Designing a minibinder against a Chloroflexota peroxiredoxin

The binder covers a largely nonpolar surface on a peroxiredoxin from Chloroflexota, running from a cluster of aromatic side chains to a hydrophobic loop. It has 65 residues and meets this surface with two helices and an N-terminal loop.

Target sequence: MPLQVGNRIPEFSFFDSNHKERNSKEFIGTKTLFAFFPGAFTDVCTDELCQIDNMMNRFNDSGVKVVGISSDSPFVLNAWATQNGISYDLISDYNLDCIDAFGVSFTGLAGLSNYRSSNRAVFVADQDGILVYSWMGEHPGIIPDYDSILNHI

Starting binder: SPGFTREQLEEILANLRAAEASMQAKIADMEENGEAESEPKAYNLLNLRLSPVQKARREVEEALQ

Co-folded model of the target and the binder:
């Protein structure tokens, strides 16, 4: 049951892919797109994050900050971001607290029947931390249309 | 080291070890049961993810020494 339009983003602390401890309060004051993805080092997630990277000028021009979120450790995310030249913030939710608070948990990625990770989902919060967009894929293989999302918000 | 407490590193290590063990067991099961051939996307995904997880596990183990 993912969060809906009109809900407030949860408060959470996190480590980013550069191993820096940060807090979700920093997202208040700026419209922010939260891109949840199943995991680093997959072709589908790499294609999605590269799509976002190609659109960064359009996000910046619209005043939208972008963050990617997965349950990978900060160490795995760092390696992946470096390998692919990813320029925007990646959040490690290795304890699944943020994923669970947004309601986007997925079980069984790659047939790992007890493995929890994130489904593919996108949320956009306004400058007050209130969701103005909420989408979750039917399954993790569905890539969102970021061009359409940007035009909608 | 100033980025993580020892407790946080131990939590991360436990997560990495569990993920590694789960992937290794599933890969071995798929190879034994012919699923490496019948489910190639899942098999390839598991193999792509295993090496970076193992590398991260070793890195965290070294940091805890």
């Amino acid at each position: 049951m993912p969060l809906q339009v009109g809900n407030r983003i949860p408060e959470f602390s996190f480590f980013d892919s550069n191993h820096k401890e940060r807090n979700s309060k920093e997202f208040i004051g700026t419209k922010t797109l939260f891109a949840f993805f199943p995991g680093a080092f997959t072709d589908v997630c790499t294609d999605e994050l590269c799509q976002i990277d190609n659109m960064m000028n359009r996000f910046n021009d619209s005043g939208v900050k972008v963050v990617g979120i997965s349950s990978d450790s900060p160490f795995v995310l760092n390696a992946w971001a470096t390998q692919n030249g990813i320029s925007y913030d990646l959040i490690s939710d290795y304890n699944l607290d943020c994923i669970d608070a947004f309601g986007v948990s997925f079980t069984g990625l790659a047939g790992l029947s007890n493995y929890r990770s994130s489904n593919r989902a996108v949320f956009v919060a306004d400058q007050d931390g209130i969701l103005v967009y909420s989408w979750m894929g039917e399954h993790p293989g569905i890539i969102p249309d970021y061009d359409s999302i940007l035009n909608h918000i | 080291s100033p980025g993580f407490t020892r407790e946080q590193l131990e939590e991360i290590l436990a997560n990495l070890r569990a993920a590694e063990a789960s992937m290794q067991a599933k890969i071995a099961d798929m190879e034994e049961n012919g699923e490496a051939e019948s489910e190639p996307k899942a098999y390839n995904l598991l193999n792509l993810r295993l090496s970076p997880v193992q590398k991260a596990r070793r890195e965290v183990e070294e940091a805890l020494q």

Every structure and outcome here is computed, and nothing has been measured in a laboratory. Each variant is made from, and compared with, the incumbent, the best design so far. Substitutions are always in the binder, and the residues they contact belong to the target.

What do Phe4→Tyr, Glu11→Arg and Met23→Ile do together? Phe4 sits among target Phe15, His19, Pro74 and Phe75, Glu11 hydrogen-bonds to Tyr94, and Met23 grazes Leu112.

Prediction: Predicted binding is much stronger, and this variant becomes the incumbent. Tyr4 keeps the ring's contacts and adds a hydrogen bond to His19, Arg11 rests against Tyr94, and Ile23 stays peripheral. The new hydroxyl plausibly helps, though its share cannot be separated.

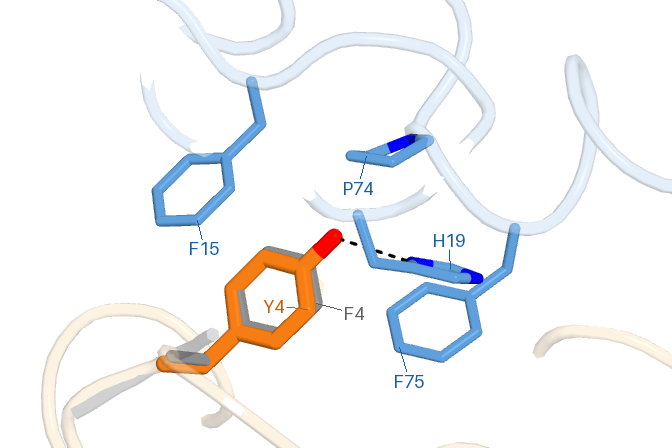
Phe4→Tyr beside Phe15, His19, Pro74 and Phe75, with the old side chain gray, the new one orange and target residues blue. Dashes in these pictures mark polar contacts in a single prediction; the text counts only contacts that most of the models share.

How about Pro2→Met, Pro40→Ile and Leu46→Ala? Pro2 brushes target His19, Pro40 has no steady partner, and Leu46 lies against Ala110 and Leu112.

Prediction: Predicted affinity decreases sharply, and the binder has no reliable placement. Alanine may be too short to cover the hydrophobic loop.

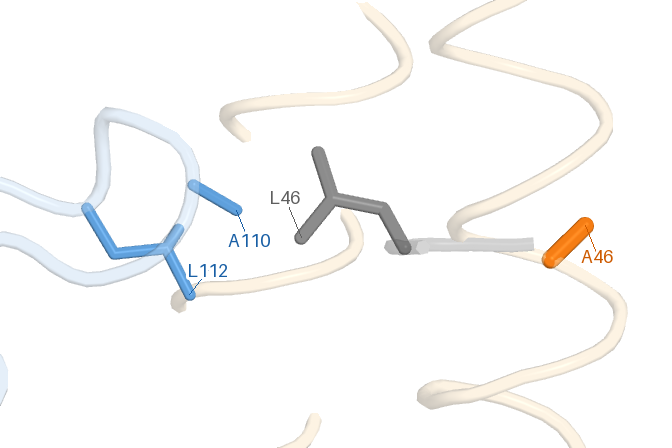
Leu46→Ala, laid onto the incumbent's pose, near target Ala110 and Leu112.

What follows from Leu9→Ala, Leu45→Lys and Glu59→Pro? Leu9 and Glu59 both touch target Phe75, while Leu45 meets Thr42 and Ala110.

Prediction: Predicted binding is far weaker, with no dependable pose. Lost nonpolar bulk, a charge at a packed position and a proline inside a helix could each contribute.

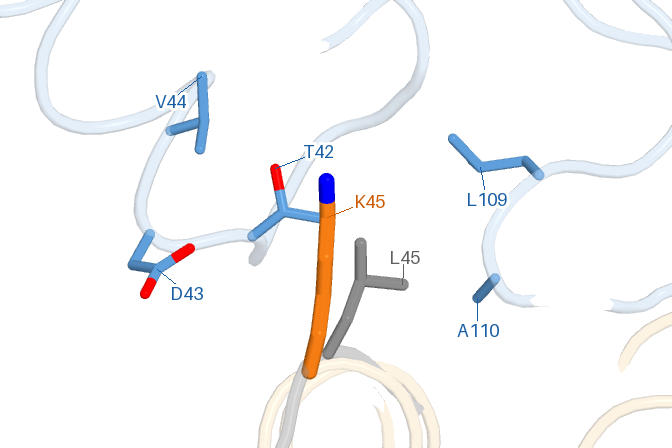
Leu45→Lys, laid onto the incumbent's pose, near target Thr42, Asp43 and Ala110.

Where do Pro2→Gln, Leu48→Ser and Pro52→Tyr lead? Pro2 skims target His19, Leu48 skims Phe41 and Asp43, and Pro52 rests on Phe41.

Prediction: Predicted affinity decreases. Gln2 meets His19, Ser48 grazes Phe41, and Tyr52 touches Phe41 and Ala79 and hydrogen-bonds to Gln83. Yet binder Ala42 and Leu45 lose their contacts, suggesting that the larger ring displaces the second helix.

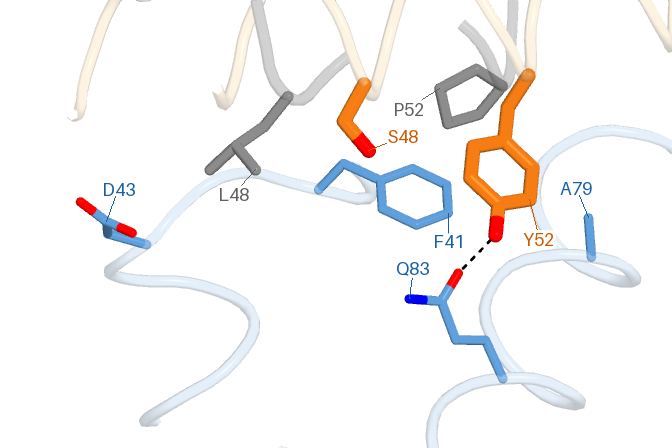
Pro52→Tyr and Leu48→Ser with target Phe41, Asp43, Ala79 and Gln83.

What happens with Ile12→His, Leu48→Asn and Arg49→Pro? Ile12 contacts target Phe75 and Tyr94, and Leu48 brushes Phe41 and Asp43. Arg49 lies along Phe41 and Thr42, hydrogen-bonds to the Ala40 backbone and forms a salt bridge with Asp72.

Prediction: Predicted binding is much weaker. His12 stays among the aromatics, Asn48 and Pro49 touch only Phe41, and binder Asn15 loses its hydrogen bond to the Tyr94 backbone. Proline probably distorts the helix, and histidine may be too polar here.

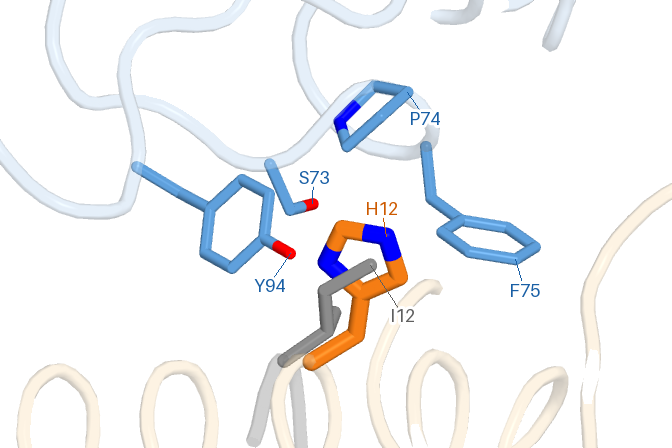
Ile12→His with target Ser73, Pro74, Phe75 and Tyr94.

And Arg11→Glu, Ala42→Glu and Ala63→Leu? Arg11 leans on target Tyr94 and Ala42 on Ala110, while Ala63 makes no lasting contact.

Prediction: Predicted affinity decreases steeply, leaving the pose uncertain. A carboxylate facing the hydrophobic loop is one possible cause, and the reversal at position 11 another.

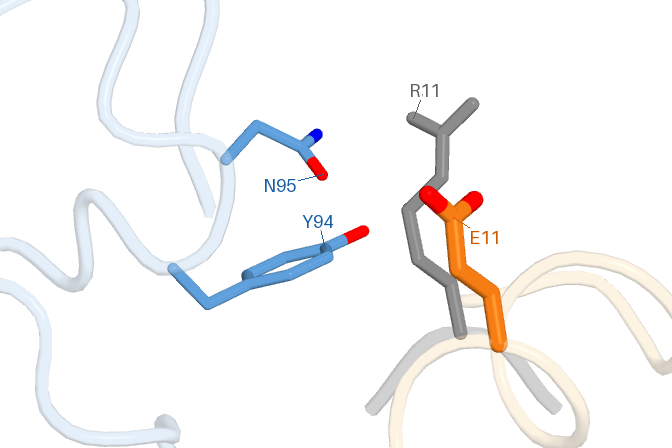
Arg11→Glu, laid onto the incumbent's pose, near target Tyr94 and Asn95.

What would you expect of Gln8→Met, Ser22→Lys and Leu45→Met? Gln8 touches target Phe15, Ser22 grazes Leu112, and Leu45 spans Thr42 and Ala110.

Prediction: Predicted binding is about the same, so the incumbent stays. Met8 retains Phe15, Lys22 reaches Tyr115 and hydrogen-bonds to the Ser113 backbone, and Met45 keeps only Thr42. Gains and losses may cancel.

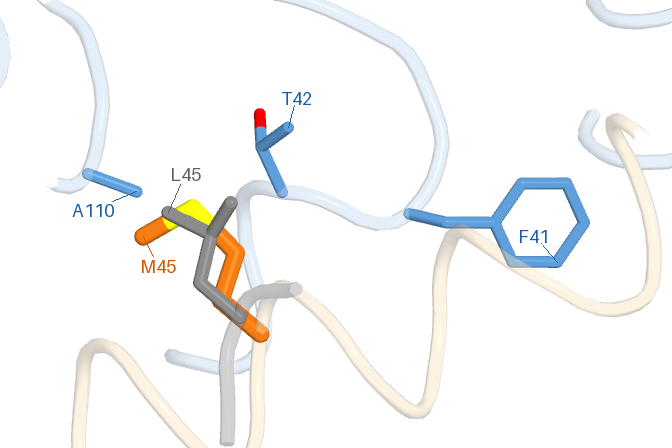
Leu45→Met with target Phe41, Thr42 and Ala110.

How do Gln8→His, Leu9→Val and Val60→Leu fare? Gln8 lies on target Phe15, and Leu9 and Val60 both meet Phe75.

Prediction: The variant's predicted binding is far weaker. His8 and Leu60 keep their partners, but Val9 loses Phe75, and binder residues 42, 45 and 46 all leave Ala110. Reshaping the packing around Phe75 may tilt the whole binder.

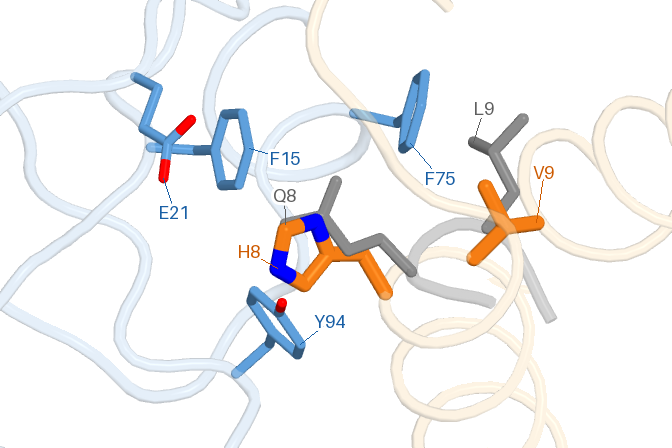
Gln8→His and Leu9→Val with target Phe15, Glu21, Phe75 and Tyr94.

What of Tyr4→Phe, Ile23→Met and Pro52→His? Tyr4 hydrogen-bonds to target His19 within the aromatic cluster, Ile23 brushes Leu112, and Pro52 sits on Phe41.

Prediction: There is a large decrease in predicted affinity. Met23 meets Leu112 and His52 keeps Phe41, but Phe4 lacks the hydrogen bond, and the same three Ala110 contacts vanish. Both the missing hydroxyl and extra bulk at position 52 are suspects.

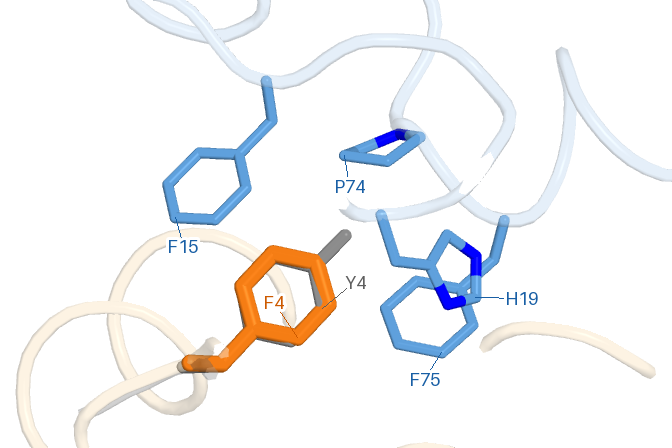
Tyr4→Phe with target Phe15, His19, Pro74 and Phe75.

What if Tyr4→Phe comes with Leu46→Phe and Leu48→Phe? Tyr4 bonds to target His19, Leu46 covers Ala110 and Leu112, and Leu48 skims Phe41 and Asp43.

Prediction: Predicted binding is much weaker, and no clear pose emerges. Besides the loss of the hydroxyl, a rigid ring may fit the hydrophobic loop poorly.

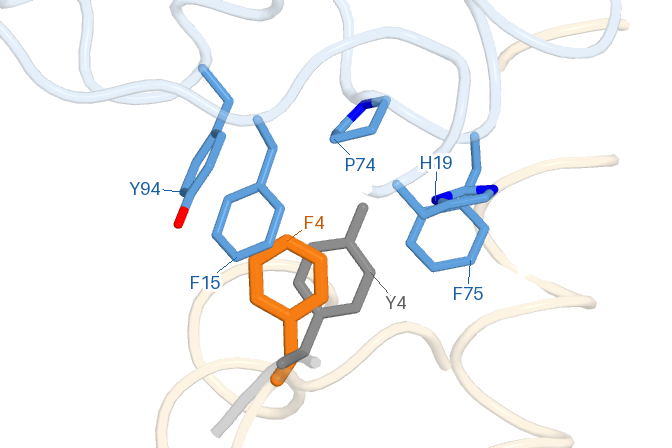
Tyr4→Phe, laid onto the incumbent's pose, near target Phe15, His19 and Phe75.

What comes of Ala42→Tyr, Leu45→Phe and Glu59→Arg? Ala42 and Leu45 share target Ala110, Leu45 also touches Thr42, and Glu59 lies against Phe75.

Prediction: Predicted affinity decreases. Phe45 meets Phe41, Thr42 and Asp43, Arg59 keeps Phe75, and the first helix gains contacts. However, Tyr42 only grazes Ala110, binder Leu46 leaves it, and binder Ala56 leaves Phe75. The added rings probably shift the second helix.

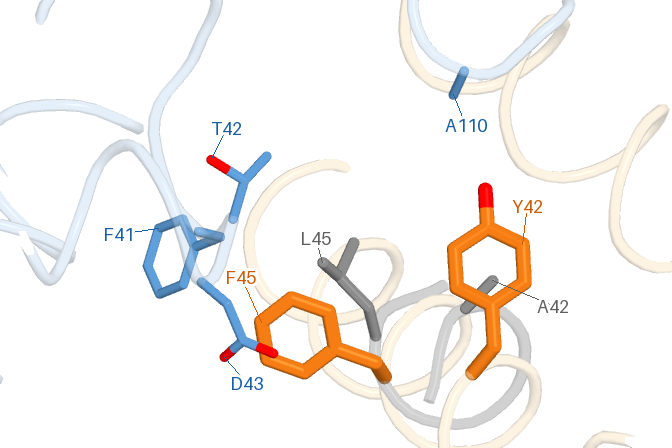
Leu45→Phe and Ala42→Tyr, with the incumbent laid onto the new pose, near target Phe41, Thr42, Asp43 and Ala110.

How about Gln8→Ile, Leu46→Ile and Glu59→Leu? Gln8 contacts target Phe15, Leu46 contacts Ala110 and Leu112, and Glu59 contacts Phe75.

Prediction: Predicted binding is weaker. Ile8 holds Phe15 and the first helix gains contacts, but Leu59 merely brushes Phe75, and binder residues 42, 45 and 46 lose their packing. Isoleucine branches nearer the backbone than leucine, which may not suit position 46.

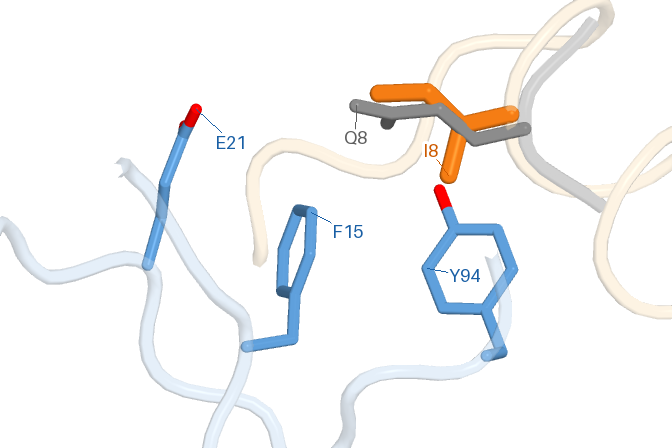
Gln8→Ile with target Phe15, Glu21 and Tyr94.

Where do Leu46→Ala, Arg49→Met and Pro52→His take us? Leu46 covers target Ala110 and Leu112, Arg49 engages Ala40, Phe41, Thr42 and Asp72, and Pro52 touches Phe41.

Prediction: Predicted affinity decreases greatly, without a trustworthy pose. Ala46 and His52 each appear in earlier losing variants, so poorer seating on the hydrophobic loop is a reasonable guess.

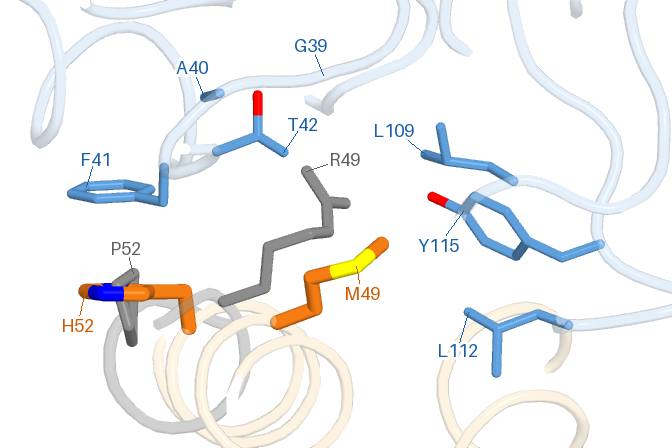
Arg49→Met and Pro52→His with target Phe41, Thr42, Leu109 and Tyr115.

What do Pro2→Met, Arg49→Met and Ala63→Leu do? Pro2 grazes target His19, Arg49 pairs with Asp72 beside Phe41 and Thr42, and Ala63 has no steady partner.

Prediction: Predicted affinity increases, and all three substitutions pass into a new incumbent. Met2 reaches His19 and Phe75, Leu63 joins it on Phe75, and Met49 trades arginine's contacts for Leu109 and Tyr115. Nonpolar packing seems to outweigh the lost salt bridge. Each substitution has already appeared in a losing variant, so a poor combination need not condemn every member.

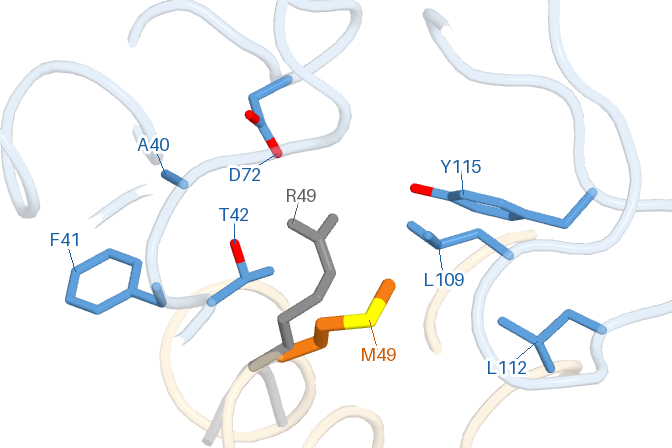
Arg49→Met with target Phe41, Asp72, Leu109 and Tyr115.

What follows from Gly3→Leu, Leu45→Tyr and Ala56→Ile? Gly3 skims target Phe15, Leu45 meets Thr42 and Ala110, and Ala56 sits against Phe75.

Prediction: Predicted binding is far weaker than the new incumbent's, and the placement is uncertain. All three side chains grow, so crowding is a likely cause.

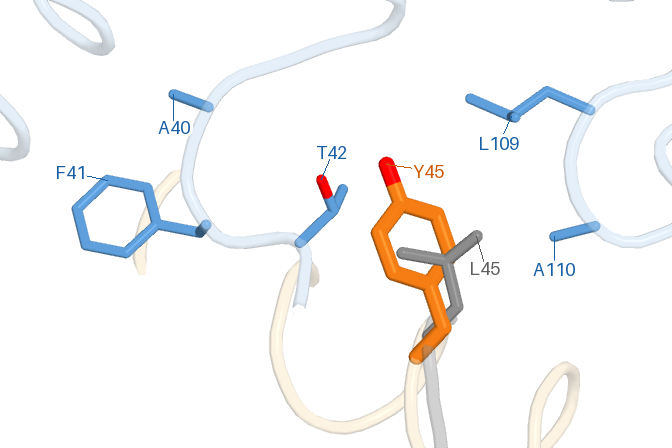
Leu45→Tyr, laid onto the incumbent's pose, near target Phe41, Thr42 and Ala110.

What would you expect of Tyr4→Val, Leu16→Lys and Leu48→Gln? Tyr4 nestles in the target's aromatic cluster, Leu16 touches Ser73, and Leu48 brushes Phe41 and Asp43.

Prediction: Predicted affinity decreases sharply, with no reliable pose. Valine offers neither ring nor hydroxyl, and lysine may bring an unpaired charge into the interface.

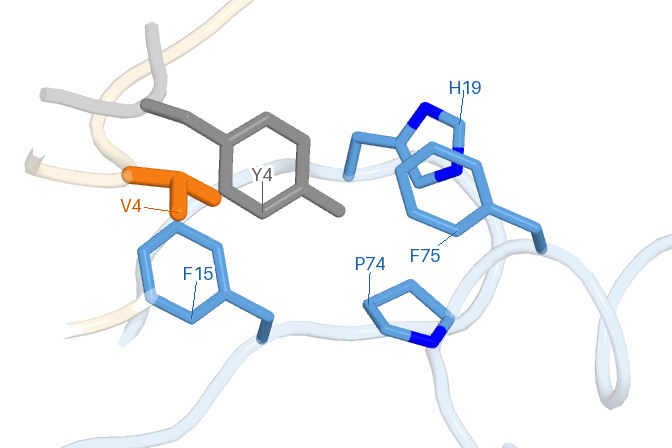
Tyr4→Val with target Phe15, His19, Pro74 and Phe75.

The best design overall carries Pro2→Met, Phe4→Tyr, Glu11→Arg, Met23→Ile, Arg49→Met and Ala63→Leu. Its predicted binding is much stronger than the starting binder's, and its interface is modelled with confidence.

Final binder: SMGYTREQLERILANLRAAEASIQAKIADMEENGEAESEPKAYNLLNLMLSPVQKARREVEELLQ

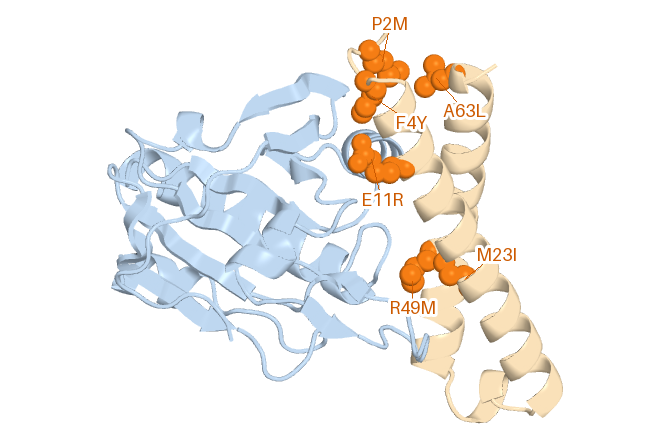
The final complex, with the target pale blue, the binder pale orange and side chains that differ from the start as orange spheres.

So what does this target want? The predictions favor enclosing target Phe75 with mostly nonpolar side chains: binder Met2, Tyr4, Leu9, Ile12, Ala56, Val60 and Leu63, joined by Glu59. They favor tyrosine at position 4, where it both packs and hydrogen-bonds to target His19. Nearby, binder Arg11, Ile12 and Asn15 hold target Tyr94.

At the hydrophobic loop, they favor a small Ala42 and leucines at 45 and 46 against target Ala110, although methionine at 45 is tolerated in one combination. Binder Met49 suits target Leu109 and Tyr115, with no need for the salt bridge to Asp72, and compact Pro52 suits target Phe41.

The changes to avoid, all inferred from grouped substitutions, are rings or charges at binder positions 42 and 45, replacing Leu46, shortening Leu9, aromatics at 52 and new prolines within helices. Extra contacts do not improve predicted binding in any variant that loosens its hold on target Ala110.